# Reading a nanobody interface with a DUF1871 protein, mutation by mutation

The starting design was a 121-residue nanobody (VHH) that sat against a patch of helices and loops on its target, a DUF1871 family protein from Bacillaceae. All structures and changes in binding described here came from computation, and none was measured.

Target sequence: MKRLALPIVTKHINQWDPEYLLELGAPDDEYEYEIKQIVKAVLESKDEIEVAEAIQDTFRRAFDREYDYEECHTIAAKIWKELYE

Starting nanobody: EVQLVESGGGLVQPGGSLRLSCAASGRTISNYVFGWFRQAPGKGRELVASISAHRNRKYYPDSVEGRFTISRDNAKRMVYLQMNSLRAEDTAVYYCAAKEVGPGEPSEAYWGQGTQVTVSS

Co-folded model of the target and the binder:
Amino acid sequence: MKRLALPIVTKHINQWDPEYLLELGAPDDEYEYEIKQIVKAVLESKDEIEVAEAIQDTFRRAFDREYDYEECHTIAAKIWKELYE
Amino acid sequence: EVQLVESGGGLVQPGGSLRLSCAASGRTISNYVFGWFRQAPGKGRELVASISAHRNRKYYPDSVEGRFTISRDNAKRMVYLQMNSLRAEDTAVYYCAAKEVGPGEPSEAYWGQGTQVTVSS
């Protein structure tokens, strides 16, 4: 559900912090735009592979650099598992 | 490896302005996130501005929002902090810090030596 997905995606994206913004001290809503895009994608995805691609695409667009697929897949797997528990 | 040197600190009256500079040497800075921190005597180190490596996404705490502006010039390897409407409570040593983002193993953050800002009548 959208409500359940938001806190789950938020947790895992913020723990990942691939731009080190939170480590430097930005607040926990720093990635909220990216998180909202990923929540939308999670609710439309058939599997964790599609979620991984959505994470990768969302962050590439937001930060204008390439993200490692396996790194994104690791995050996607955690999100997917928690949603289907 | 990146070395960071802050400059531009000094003595200024309340309501005044200063522009701090952080000169980076060693490498290009396009893949680095930067932050400005300050530490007053007897207090902890506080983030006052950050700027992302790409797309210049900026953050400011409420205490300085609207008064401080971070910017970067990757070609000159410079990061700046424009401080306006300065108050006595802004008195601190200001530090520039940087961390590389991107593929590969995480690295330690780099810190400058700091520059003193004193806001006093």
């Amino acid at each position: 559900m959208k409500r359940l997905a938001l806190p789950i995606v938020t947790k895992h994206i913020n723990q990942w912090d691939p731009e080190y913004l939170l480590e430097l001290g930005a607040p926990d809503d720093e990635y909220e735009y990216e998180i909202k895009q990923i929540v939308k994608a999670v609710l439309e995805s058939k599997d964790e592979i599609e979620v991984a691609e959505a994470i990768q695409d969302t962050f590439r667009r937001a930060f204008d650099r390439e993200y490692d697929y396996e790194e994104c897949h690791t995050i996607a797997a955690k999100i997917w598992k928690e949603l289907y528990e | 490896e990146v070395q960071l040197v802050e400059s531009g600190g000094g003595l200024v009256q309340p309501g005044g302005s200063l522009r701090l500079s952080c000169a980076a040497s060693g490498r290009t800075i396009s893949n680095y996130v930067f932050g400005w921190f300050r530490q007053a005597p007897g207090k902890g180190r506080e983030l006052v501005a950050s700027i992302s490596a790409h797309r210049n996404r900026k953050y400011y705490p409420d205490s300085v929002e609207g008064r401080f502006t971070i910017s970067r010039d990757n070609a000159k390897r410079m990061v700046y902090l424009q401080m306006n409407s300065l108050r006595a409570e802004d008195t601190a040593v200001y530090y520039c810090a940087a961390k590389e983002v991107g593929p590969g193993e995480p690295s330690e953050a780099y810190w400058g030596q700091g520059t003193q800002v004193t806001v006093s009548s």

Numbering runs sequentially along each chain, without an antibody numbering scheme. On one side of the site, binder Val33 in CDR1 and framework Phe37 met target Leu24, while binder Leu47 and Tyr59 covered target Gly25 to Pro27. CDR3 lay against target Glu19, Tyr20 and Glu23. On the other side, CDR2 gathered around target Phe63 and its neighbors, also reaching target Glu30 and Glu34.

## 1. p.Gly104Pro

The first design changed binder Gly104, a CDR3 residue with no stable contact to the target. It scored above the starting design, and the mutation was carried forward. Proline made no lasting contact either, so the contacts did not explain the gain. Its ring restricts the backbone and may have steadied the loop.

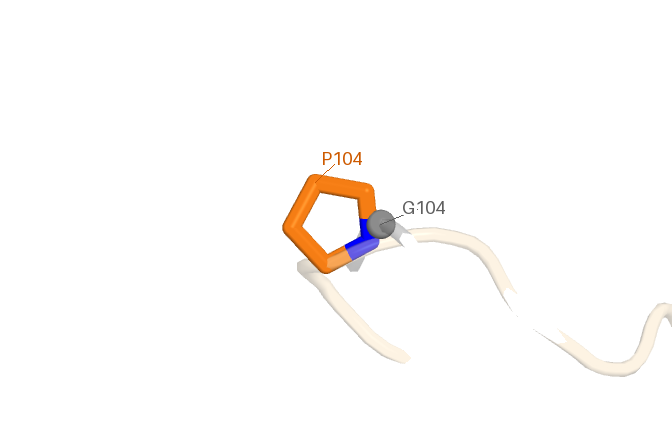
Close-up of p.Gly104Pro, with the old residue in gray and the new in orange; target residues, otherwise blue, were too distant to draw. Only one of the repeated predictions is pictured each time, with dashes for its possible hydrogen bonds; only those that persist from model to model count as bonds in the text.

## 2. p.Arg55Gly

Binder Arg55 in CDR2 hydrogen-bonded to the backbone of target Arg61 and rested against Phe63 and Asp64. The predicted effect of glycine was negative, so arginine stayed.

Gly55 had no persistent contact. Neighboring binder Asn56 gained a hydrogen bond to the backbone of target Ala62 and contact with Phe63, but these apparently did not make up for the long arginine side chain.

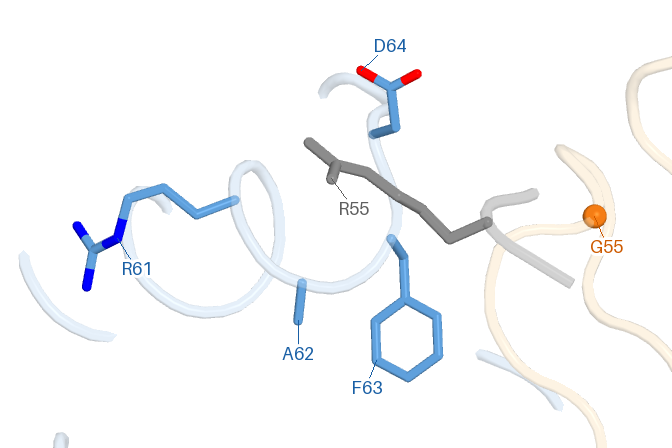
The p.Arg55Gly mutation beside target Arg61, Ala62, Phe63 and Asp64.

## 3. p.Val33Ala

Binder Val33 made hydrophobic contact with target Leu24. Shortening it to alanine scored far below the best design so far, and the mutation was set aside.

The nanobody could no longer be placed reliably on the target, leaving no new contacts to interpret. With the surrounding residues unchanged, losing valine's branches probably left too little nonpolar surface against target Leu24.

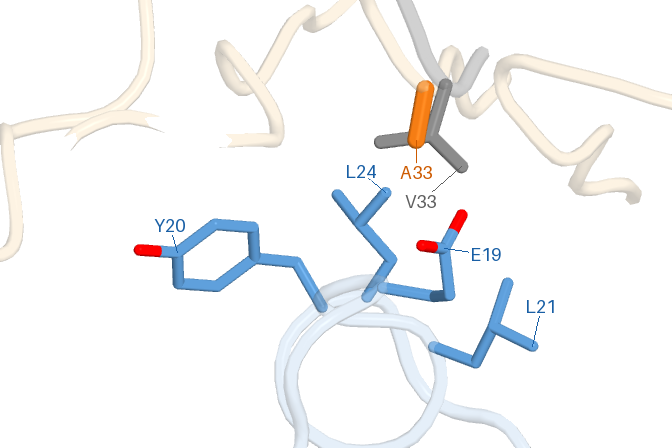
The p.Val33Ala mutation with target Glu19, Tyr20, Leu21 and Leu24.

## 4. p.Gly35Val

Binder Gly35 in CDR1 only grazed target Leu24. Introducing valine was computed to be highly unfavorable, and glycine was retained. No trustworthy arrangement of the complex emerged. A glycine near a hydrophobic residue can look like a gap to fill, but there may have been no room for a branched side chain.

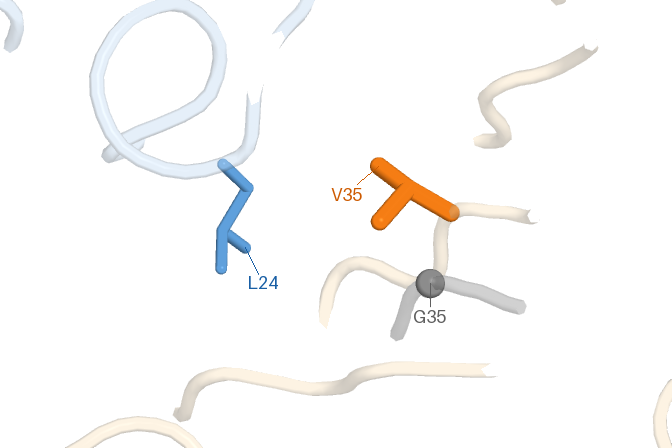
The p.Gly35Val mutation next to target Leu24.

## 5. p.His54Asp

This design put aspartate in place of binder His54, which lay against target Arg65 from CDR2. The predicted effect was strongly negative, and the mutation was dropped.

The nanobody's position became uncertain. Although aspartate could in principle pair with target Arg65, target Asp64 was next door, and repulsion from it may have outweighed any attraction.

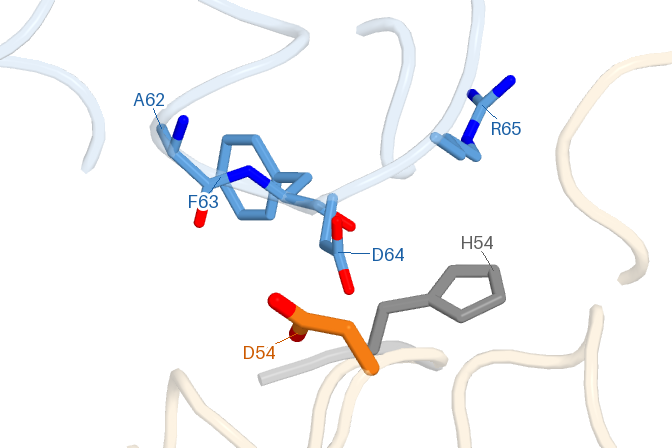
The p.His54Asp mutation with target Ala62, Phe63, Asp64 and Arg65.

## 6. p.Tyr59Arg

Binder Tyr59 in CDR2 covered target Ala26 and Pro27. With arginine there, the design scored far below the best so far, so tyrosine remained.

The model gave no dependable placement. Aromatic rings often sit well against proline, and a flexible, charged side chain was probably a poor substitute on this small nonpolar surface.

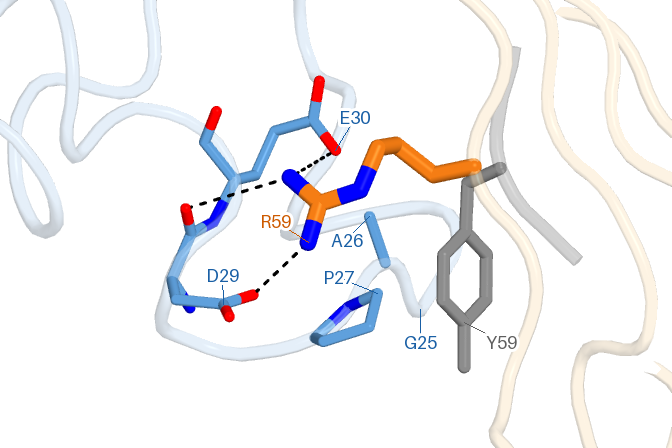
The p.Tyr59Arg mutation near target Gly25, Ala26, Pro27, Asp29 and Glu30.

## 7. p.Val33Ala and p.Lys99Ile

This design combined alanine at binder position 33 with isoleucine at position 99 in CDR3. Val33 had contacted target Leu24, while Lys99 had lain against target Tyr20 and Glu23, forming a salt bridge with the latter. The modelled interface improved greatly, and both mutations were carried forward alongside Pro104.

Ile99 gave up the salt bridge but still touched target Tyr20 and Glu23, and it also reached Leu24. Ala33 only brushed target Glu19 and Leu24. Elsewhere, binder Leu47 gained contact with target Leu24, and binder Ser107 settled against target Tyr20, hydrogen-bonding to it through the serine backbone. Binder Val101 lost its contact with that tyrosine.

Design 3 differed from this one only in retaining Lys99, so isoleucine made the difference when alanine was present. It plausibly restored hydrophobic cover over target Leu24, with alanine perhaps making room. Isoleucine was never tried with Val33, so whether alanine helped or was merely tolerated remained unknown.

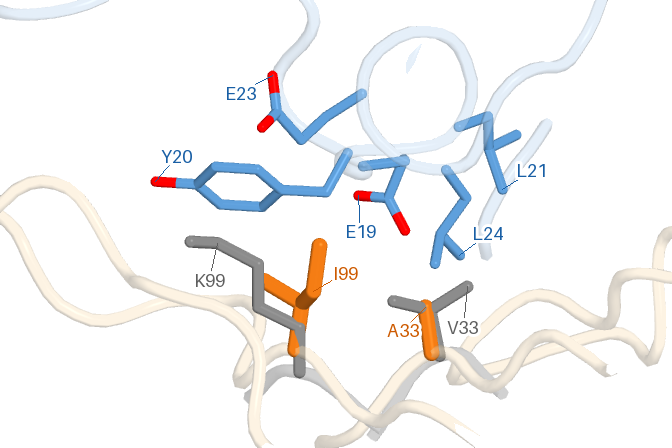
The p.Val33Ala and p.Lys99Ile mutations with target Glu19, Tyr20, Leu21, Glu23 and Leu24.

## 8. p.Ser52Gly

In the new best design so far, binder Ser52 in CDR2 made only glancing contact with target Leu21 and Phe63. Removing its side chain was computed to be very unfavorable, and serine was kept.

The complex could not be modelled with confidence. Such light contacts hardly explained so large a loss, though glycine may have loosened the loop that presented binder Arg55 and Arg57.

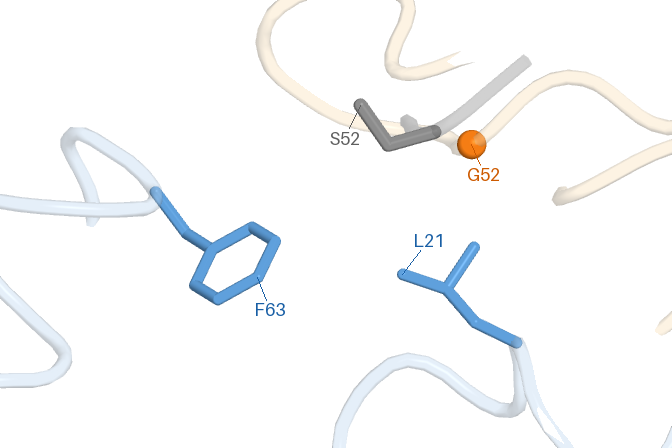
The p.Ser52Gly mutation beside target Leu21 and Phe63.

## 9. p.Ser52Phe

The same binder serine, just within reach of target Leu21 and Phe63, was next replaced by phenylalanine. This scored far below the best design so far and was discarded.

Again, no reliable orientation emerged. The ring suited its hydrophobic neighbors chemically but was probably too large. Together with the glycine result, this suggested that the position needed a small side chain.

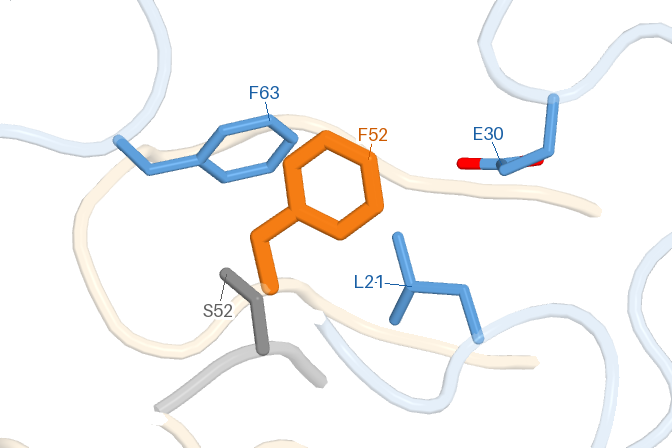
The p.Ser52Phe mutation with target Leu21, Glu30 and Phe63.

## 10. p.Arg57Val

Binder Arg57 in CDR2 formed salt bridges with target Glu30 and Glu34, hydrogen-bonded to the Glu30 backbone and leaned on Phe63. Valine had a large negative predicted effect, so arginine stayed.

The nanobody had no well-defined placement afterward. Valine offers neither arginine's reach nor its charge and side-chain hydrogen bond donors, which likely left the acidic patch without a partner.

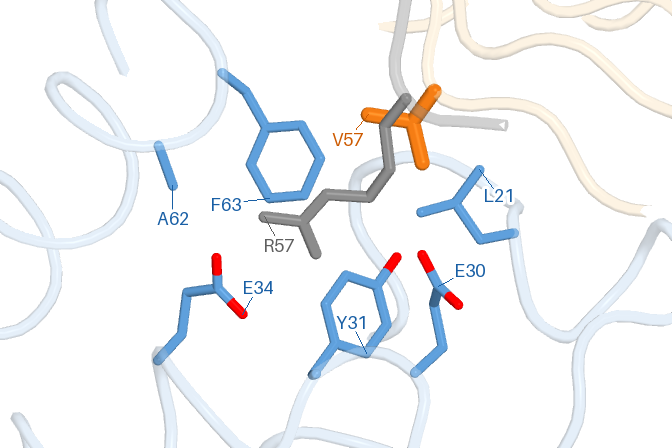
The p.Arg57Val mutation among target residues including Glu30, Glu34 and Phe63.

## 11. p.Phe34Trp and p.Ser107Glu

Binder Phe34 in CDR1 lightly touched target Leu24, while binder Ser107 in CDR3 lay against target Tyr20 and hydrogen-bonded to it through its own backbone. When both were replaced, the modelled interface deteriorated sharply, and neither mutation was kept.

Trp34 still only skimmed target Leu24, whereas Glu107 had no stable contact. A new salt bridge between binder Arg55 and target Asp64 did not rescue the design. Losing the Tyr20 interactions was a plausible cause, but the effect of the bulkier tryptophan could not be separated from it.

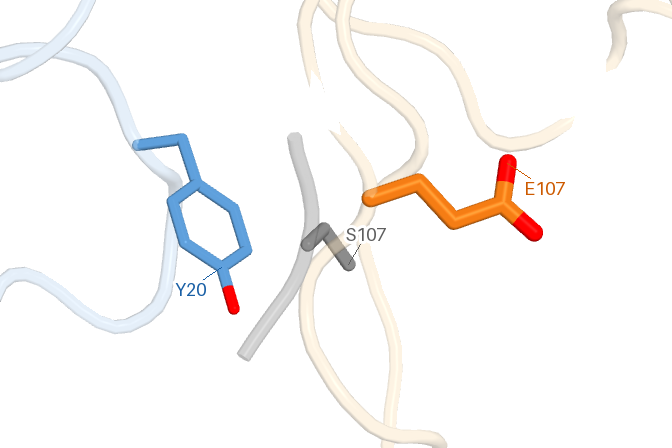
The p.Ser107Glu mutation beside target Tyr20.

## 12. p.Ala33Pro

Binder Ala33 sat at the fringe of target Glu19 and Leu24. Proline was computed to be strongly unfavorable, leaving alanine in place.

The resulting complex was too uncertain to read contacts from. Proline removes the backbone amide hydrogen and narrows the available backbone angles, so it may have distorted CDR1 where valine and alanine could both be accommodated.

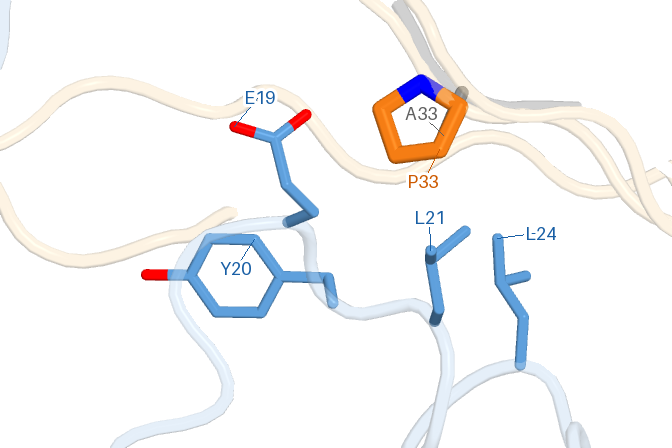
The p.Ala33Pro mutation with target Glu19, Tyr20, Leu21 and Leu24.

## 13. p.His54Arg

Binder His54, still resting against target Arg65, was changed to arginine. The design scored above the best so far and took its place.

Arg54 lay against target Asp64 and hydrogen-bonded to its backbone, while binder Ser52 made fuller contact with target Leu21. The longer side chain probably helped by reaching that backbone. A positive charge near target Asp64 would also fit the poor result with aspartate in design 5, although Arg54 formed no salt bridge.

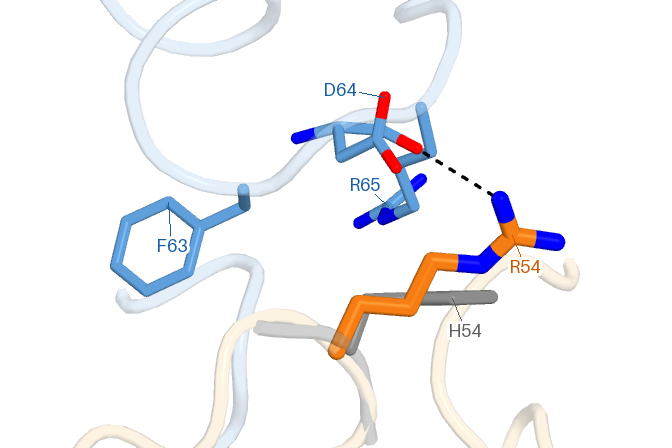
The p.His54Arg mutation with target Phe63, Asp64 and Arg65.

## 14. p.Ser107Asp

With Arg54 carried forward, aspartate replaced binder Ser107, the packing and hydrogen-bonding partner of target Tyr20. The modelled interface deteriorated severely, so serine was retained.

Asp107 held no lasting contact. Farther away, binder Arg54 lost its packing against target Asp64, and binder Arg55 lost its hydrogen bond to the target Arg61 backbone. Both acidic replacements at position 107 had now lost Tyr20, suggesting that a carboxylate, which is costly to shield from water, fitted poorly beside this ring.

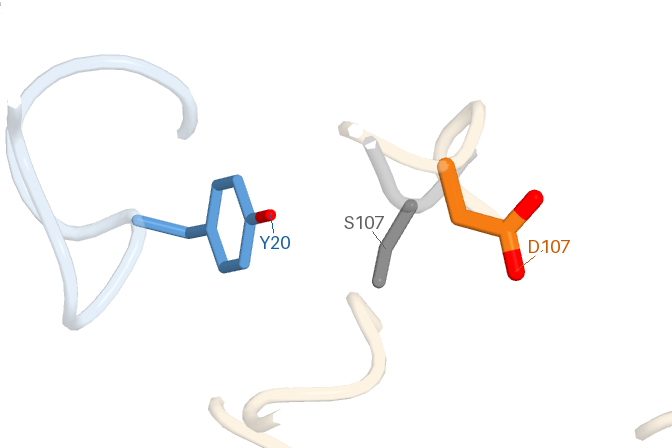
The p.Ser107Asp mutation next to target Tyr20.

## 15. p.Phe34Val

Binder Phe34, in marginal contact with target Leu24, was reduced to valine. The predicted effect was about neutral, and the best design so far stood.

Val34 grazed target Leu24 much as before, although binder Arg54 no longer packed against target Asp64. The aromatic ring at position 34 therefore seemed to contribute little to the interface.

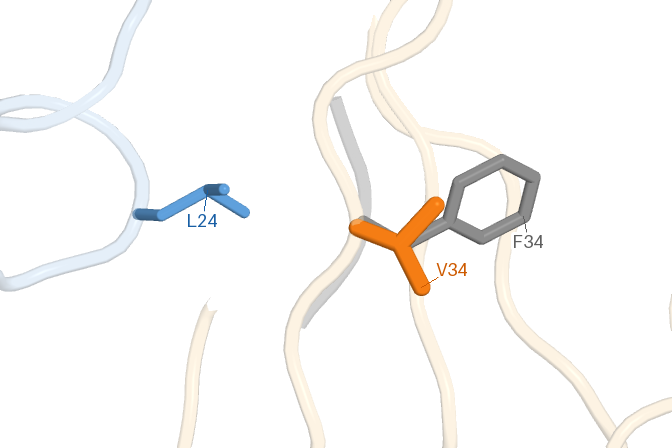
The p.Phe34Val mutation near target Leu24.

## 16. p.Pro103Thr

Binder Pro103 in CDR3 had no sustained contact with the target. The threonine design scored about level with the best so far and was not adopted.

Thr103 likewise made no stable contact, and binder Ser52 lost its packing against target Leu21. Unlike the neighboring position 104, this one appeared to gain little from proline.

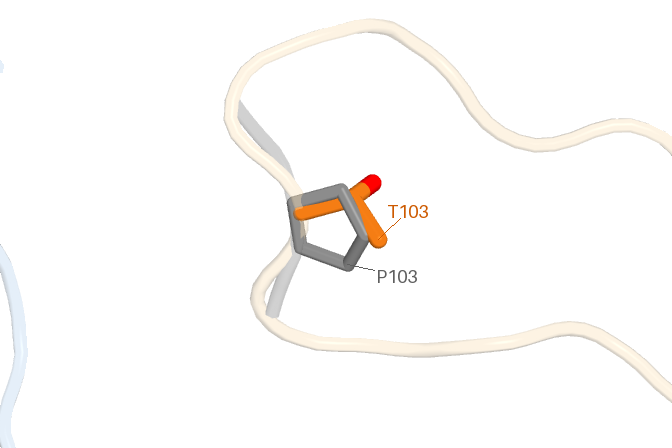
The p.Pro103Thr mutation, with no target residue near enough to draw.

## The final design and what the predictions favored

Design 13 was the best overall. It carried p.Val33Ala, p.His54Arg, p.Lys99Ile and p.Gly104Pro, scored far above the start and had a confidently predicted interface.

Final nanobody: EVQLVESGGGLVQPGGSLRLSCAASGRTISNYAFGWFRQAPGKGRELVASISARRNRKYYPDSVEGRFTISRDNAKRMVYLQMNSLRAEDTAVYYCAAIEVGPPEPSEAYWGQGTQVTVSS

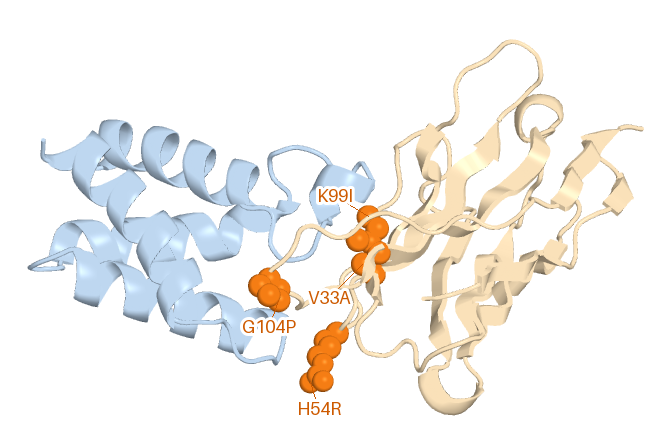
The whole final complex, with the target in pale blue, the binder in pale orange and the side chains that differ from the start as orange spheres.

The predictions favored hydrophobic cover around target Leu24, supplied by binder Ile99 and framework Phe37 and Leu47, with the aromatic binder Tyr59 over target Ala26 and Pro27. Target Tyr20 was best served by binder Ile99 and a small, neutral Ser107, while binder Val101 touched target Glu19 and Arg65. Away from the contacts, proline was preferred to glycine at binder position 104.

In CDR2, they favored long, positively charged hydrogen bond donors: binder Arg54 and Arg55 for the backbone of target Asp64 and Arg61, respectively, and binder Arg57 for target Glu30 and Glu34. A compact binder Ser52 fitted against target Leu21 and Phe63.

On the binder, the predictions argued against acidic residues at 54 or 107, shortening Arg55 or Arg57, arginine at 59, added bulk at 35 or 52, glycine at 52 and proline at 33. Alanine at 33 was favored only in the company of Ile99, so those positions were best judged together.